Our target is TsaE, the tRNA threonylcarbamoyladenosine biosynthesis protein, from a Rhodospirillaceae bacterium; the chain shown may be one domain of it. TsaE proteins are ATPases that help bacteria make a modified base found in many tRNAs.

The target's sequence: MCGGVPFLSLAVPDLAAVAALGRALWQEMMPGTVVALRGTLGAGKTALARAVIRAMPGAAEEDVPSPTFTLVQTYDMPAGGTLWHFDLYRLTTPEDALELGMEEAFAEGVSLIEWPERLGPWLPFDRIDITLIPTGPQEMRQAEVRGHGRWIAHLDSIARAMVAEKIAVNKKDDQQA

The binder is a 63-residue minibinder. The starting design: NKIEKIIRKYAIFGAVLLNNMKHIVKSKKSDKKKKEELEIEIEYMKILIKKAIEELEEEIKKM

The site has two parts. One is a target helix running from E95 to E108, with greasy residues (L98, M102, F106, A107) set among acids (E95, E99, E103, E108). The other is a loop, P121 to D126, with W122 prominent in it. The binder lays two helices against this surface. Helix 1 brings R8, K9, I12, F13, V16, L17, N19, N20 and H23; helix 2 brings I40, E41, Y44, I47, L48 and K51.

Everything here is computed, structures and binding effects alike; nothing has been measured at the bench.

## Trial 1: position 13

We begin on helix 1 with the substitution F13->L. In the starting design, F13 packs against the target's L98, M102, E103 and W122, so it touches both the helix and the loop.

Predicted affinity class for F13->L: unaltered. The starting design stays the one to beat. L13 still meets M102 and E103 but gives up L98 and W122. Elsewhere, the binder's K9 loses its salt bridge with E99, and L48 loses L98. Perhaps a smaller nonpolar side chain is still enough here.

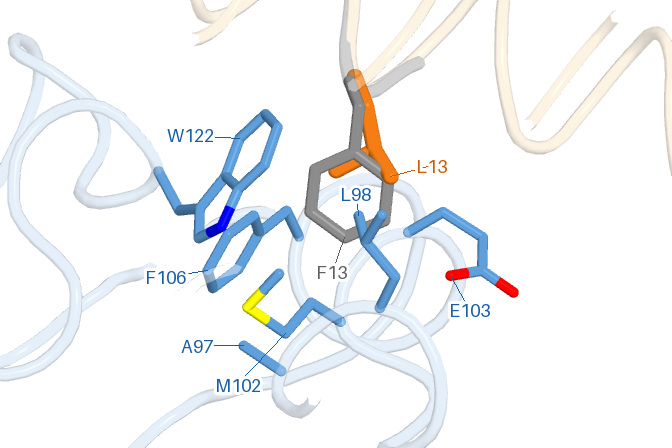
F13->L in close-up, with the old side chain in gray, the new one in orange and target residues, including L98, M102, E103 and W122, in blue. Here and below, any dashes link polar atoms that lie close in one sampled model; the text counts only contacts that most of the models share.

## Trial 2: position 48

Now helix 2, and L48->D. L48 sits against the target's L98 and W122, two nonpolar partners.

Consider L48->D, which is predicted to worsen binding, and by a large margin. It is dropped. The model no longer places the variant on the target with any confidence, so there are no new contacts to read. The likely reason is that a charged side chain is a poor match for a greasy pocket of leucine and tryptophan.

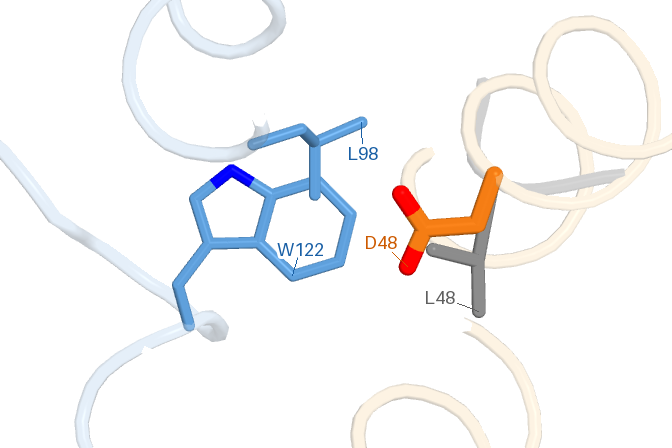
L48->D laid onto the earlier design's pose, with L98 and W122 of the target.

## Trial 3: position 44

Staying on helix 2, we try Y44->A. Y44 is a large aromatic residue resting on the target's P94, P121 and W122. The substitution takes away most of that side chain.

The comment attached to Y44->A: it seems to help binding, by a plain margin in the prediction. It is carried forward, and the best design so far now has A44. The alanine keeps P121 and W122 and lets go of P94. Fewer contacts don't explain a gain; a bulky ring may simply not be needed here.

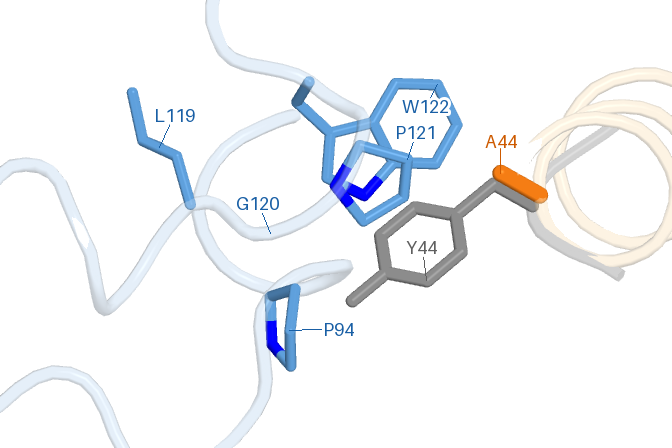
Y44->A in close-up, with P94, L119, G120, P121 and W122 of the target.

## Trial 4: positions 16 and 47

Two substitutions arrive together, one on each helix: V16->M and I47->Y. In the best design so far, V16 touches only the target's P124, and I47 touches only E95.

Mutant V16->M with I47->Y; the target binding is predicted to be enhanced, again plainly. Both are carried forward. M16 now reaches F106, W122 and P124, while Y47 covers E95 and L98. The binder's K51 loses its contact with L98. Longer or larger side chains probably cover more of the target, but the pair was tried as a pair, so neither change can claim the credit.

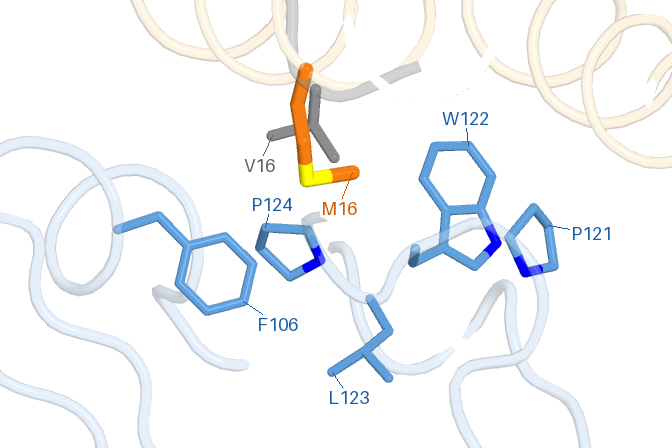
V16->M in close-up, with F106, P121, W122, L123 and P124 of the target.

## Trial 5: position 8

Next is R8->F, near the start of helix 1. R8 forms a salt bridge with the target's E108, so this substitution trades a charge for an aromatic ring.

Once R8->F is introduced, the binder becomes, by prediction, neither a tighter nor a weaker binder. The best design so far keeps R8. F8 packs on E103 and A107 instead. New packing may make up for the lost salt bridge.

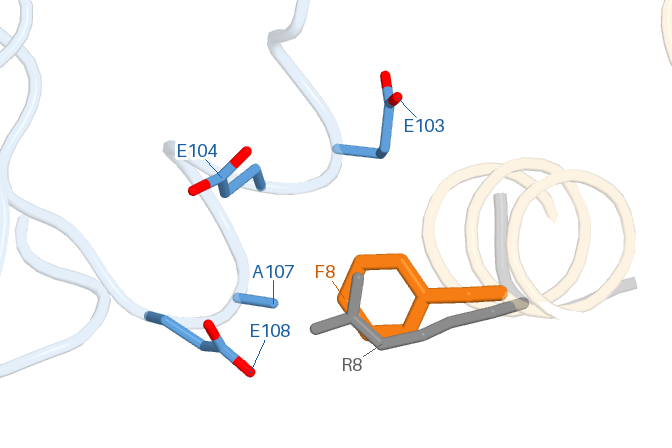
R8->F in close-up, with E103, E104, A107 and E108 of the target.

## Trial 6: positions 15 and 23

Another pair, both on helix 1: A15->G and H23->N. A15 has no steady contact with the target. H23 packs on F125 in the loop.

Scoring of the pair against the target places it level with the running best, as computed. Neither is kept. G15 is as silent as A15 was, and N23 still rests on F125. With the contacts unchanged, a flat result is what we might expect.

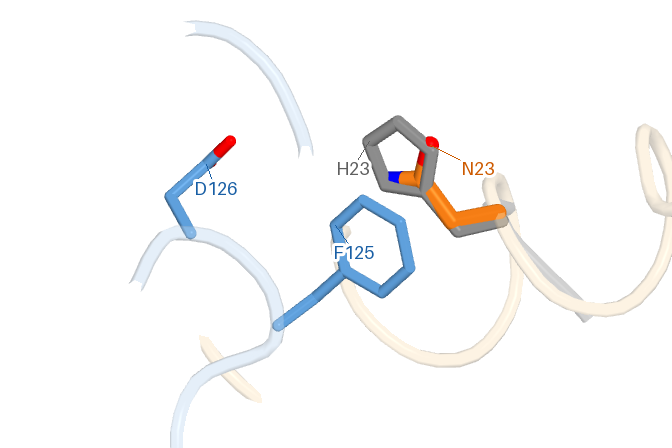
H23->N in close-up, with F125 and D126 of the target.

## Trial 7: position 47 again

We return to Y47, now part of the best design so far, and try Y47->D. The tyrosine packs on the target's E95 and L98.

Predicted affinity class for Y47->D: compromised, by a plain margin. Y47 stays. D47 makes no packing contact of its own and sits close to E95, which carries the same negative charge. K51 regains L98, but that doesn't rescue the design. Repulsion between the two acids is a reasonable guess, along with the lost packing.

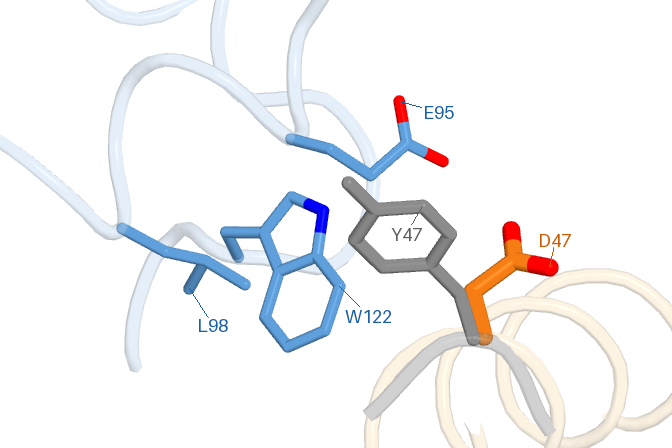
Y47->D in close-up, with E95, L98 and W122 of the target.

## Trial 8: positions 8 and 20

Two substitutions on helix 1: R8->Y and N20->I. R8 holds its salt bridge with E108. N20 uses its side chain to hydrogen-bond to the target's backbone at P121, L123 and F125.

Consider R8->Y with N20->I, which together are predicted to worsen binding, and severely. Both are dropped. No trustworthy placement on the target remains. Isoleucine's side chain cannot hydrogen-bond, so losing the hold on the loop is a plausible cause, though this trial alone cannot separate the two changes.

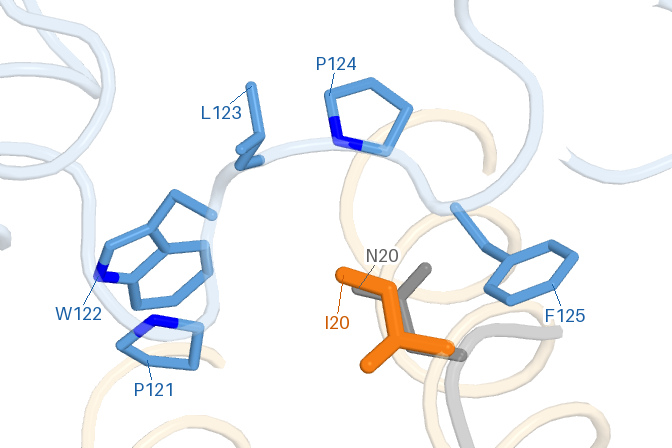
N20->I laid onto the earlier design's pose, with P121, W122, L123, P124 and F125 of the target.

## Trial 9: position 55

Far along helix 2 we try E55->H. E55 lies near the target's E99, acid facing acid, which looks like something worth relieving.

The comment attached to E55->H: it seems not to matter for binding, according to the prediction. E55 remains. H55 finds no steady contact with the target. The clash of like charges was perhaps too weak to count for much.

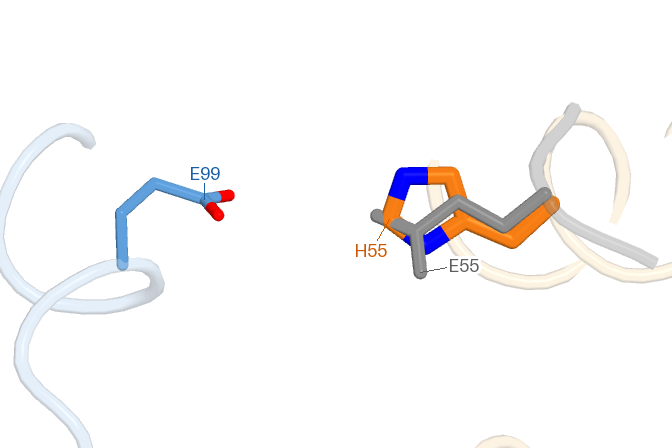
E55->H in close-up, with E99 of the target.

## Trial 10: position 23 alone

Here is H23->N again, this time without a partner. H23 packs on F125, as before.

Mutant H23->N; the target binding is predicted to be preserved. The best design so far keeps its histidine. N23 also packs on F125, so either polar side chain seems to serve. Since this change is neutral alone and neutral with A15->G, there is no sign that position 15 matters either.

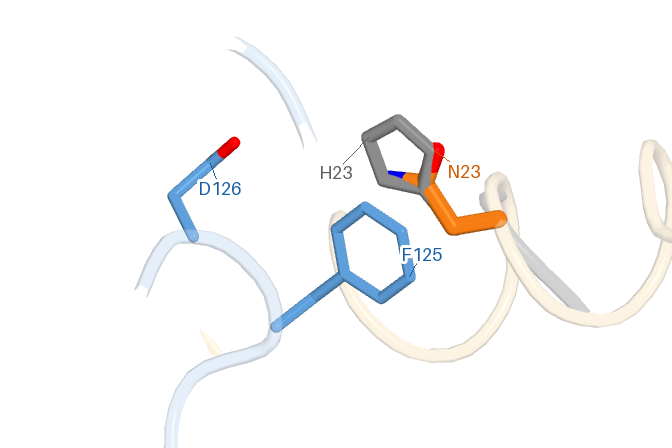
H23->N, made alone, with F125 and D126 of the target.

## Trial 11: positions 13 and 20

A pair on helix 1: F13->N and N20->Y. F13 now packs on the target's L98, M102 and E103, and N20 holds the loop backbone at P121, L123 and F125.

Once F13->N and N20->Y are introduced, the binder becomes a much weaker binder in the prediction. Both are rejected, and the model gives no reliable pose. A polar residue among nonpolar neighbors and the loss of asparagine's hydrogen bonds could each contribute; the pair doesn't tell us how much.

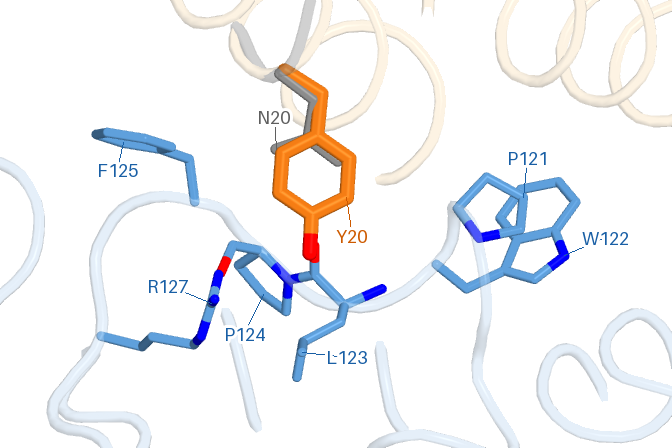
N20->Y laid onto the earlier design's pose, with P121, W122, L123, P124, F125 and R127 of the target.

## Trial 12: position 16 again

Now M16->L. The methionine touches the target's F106, W122 and P124, bridging helix and loop.

Scoring of M16->L against the target places it level with the running best, again by computation. M16 stays. L16 keeps all three contacts. Both side chains are nonpolar and similar in size, which probably explains the tie.

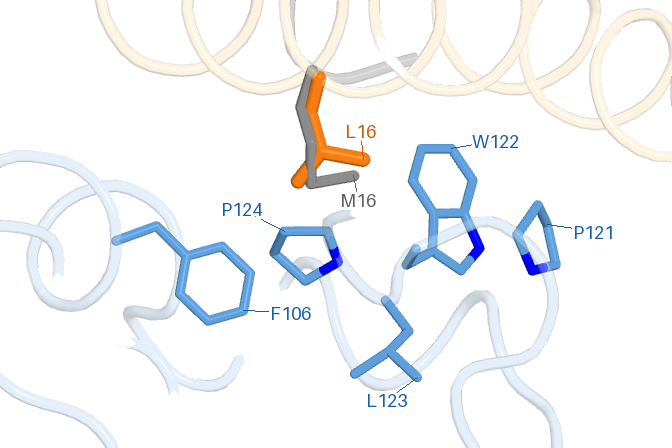
M16->L in close-up, with F106, P121, W122, L123 and P124 of the target.

## Trial 13: position 20 alone

This trial takes N20->Y by itself. The asparagine side chain still hydrogen-bonds to the backbone of P121, L123 and F125.

Predicted affinity class for N20->Y: compromised, and by a large margin. N20 stays. Once more the pose dissolves. So this substitution is enough on its own to cause a collapse like that of trial 11. The larger tyrosine probably cannot replace asparagine's compact set of hydrogen bonds.

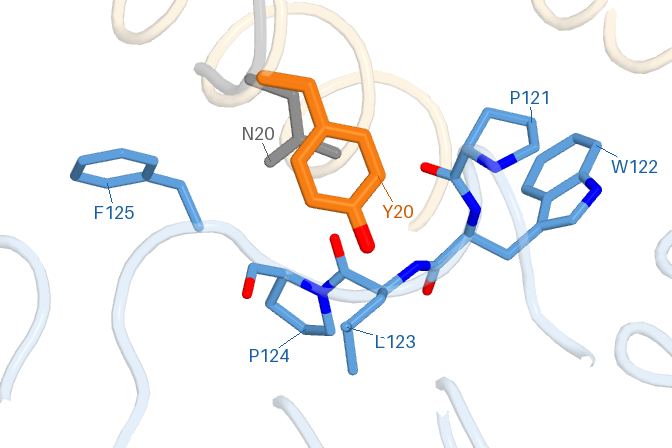
N20->Y, made alone and laid onto the earlier design's pose, with P121, W122, L123, P124 and F125 of the target.

## Trial 14: position 29

We move to the loop between the binder's helices, with K29->R. K29 has only a marginal contact with A177, near the end of the target chain.

Consider K29->R, which is predicted to leave binding alone. The lysine stays. R29 has no steady contact at all. The charge is the same and there was little contact to lose.

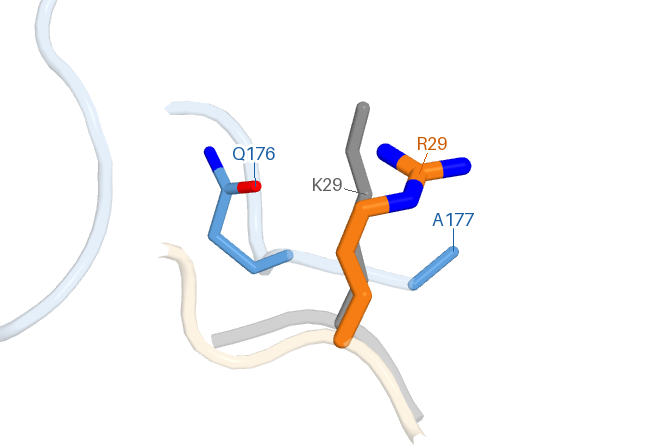
K29->R in close-up, with Q176 and A177 of the target.

## Trial 15: position 12

Back on helix 1, I12->M. I12 packs on the target's E103 and A107.

The comment attached to I12->M: it seems not to matter for binding, as far as the prediction goes. I12 stays. M12 keeps E103 and swaps A107 for F106. One nonpolar side chain stands in for another.

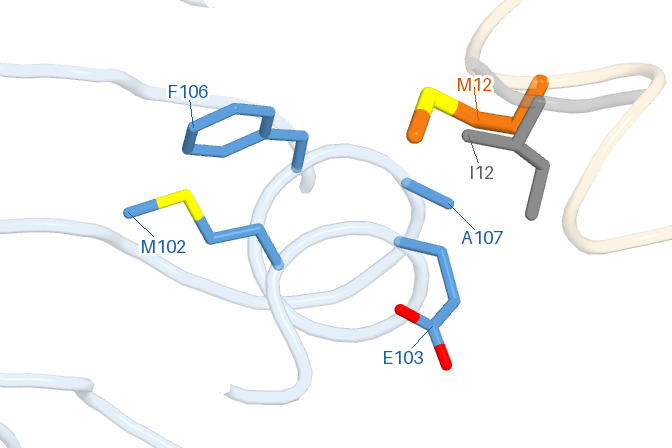
I12->M in close-up, with M102, E103, F106 and A107 of the target.

## Trial 16: position 17

On the same helix, L17->E. L17 packs on P121 and W122 in the target's loop.

Mutant L17->E; the target binding is predicted to be diminished, plainly though not drastically. L17 stays. E17 still touches W122 but loses P121. A charged side chain is likely a poor fit for this nonpolar patch.

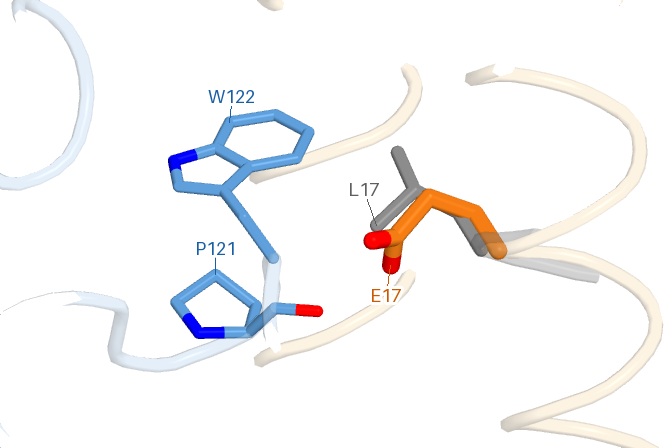
L17->E in close-up, with P121 and W122 of the target.

## What this target wants

That was the last trial. The overall best is the starting design with Y44->A, V16->M and I47->Y, predicted to bind better than the start.

The final design: NKIEKIIRKYAIFGAMLLNNMKHIVKSKKSDKKKKEELEIEIEAMKYLIKKAIEELEEEIKKM

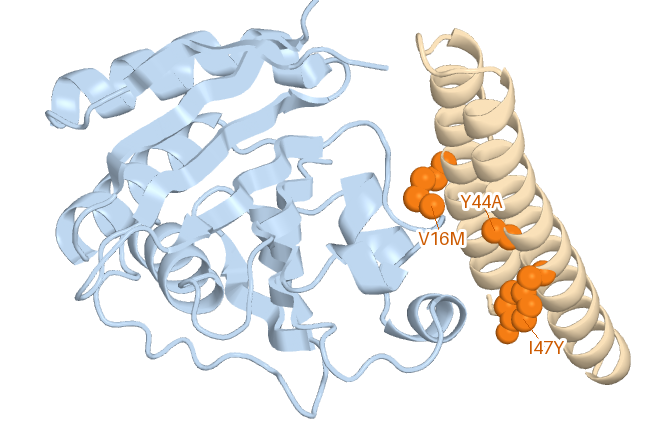
The whole final complex, target in pale blue and binder in pale orange, with the substituted side chains as orange spheres.

What do the predictions favor? First, an asparagine at position 20, whose side chain holds the backbone of the P121 to F125 loop. Tyrosine there is predicted to be ruinous by itself; isoleucine fails too, though only tested beside R8->Y.

Second, nonpolar side chains facing L98 and W122. Keep leucine at 48 and 17, and avoid acids at both. At 13, phenylalanine and leucine do equally well; asparagine is doubtful, having been tried only alongside N20->Y. At 16, methionine and leucine tie, and at 12, isoleucine and methionine do.

Third, size needs judging place by place. Alanine is favored over tyrosine at 44, while tyrosine at 47 came in with M16, so its own share is unknown. Aspartate at 47, near E95, is best avoided.

Finally, the target helix is rich in acids, so basic partners make sense: K9 pairs with E99 and R8 with E108. Yet phenylalanine matches arginine at 8, so that salt bridge looks replaceable, and K9 itself was never varied. Positions 23, 29 and 55 tolerated the changes tried, which leaves them open for other needs.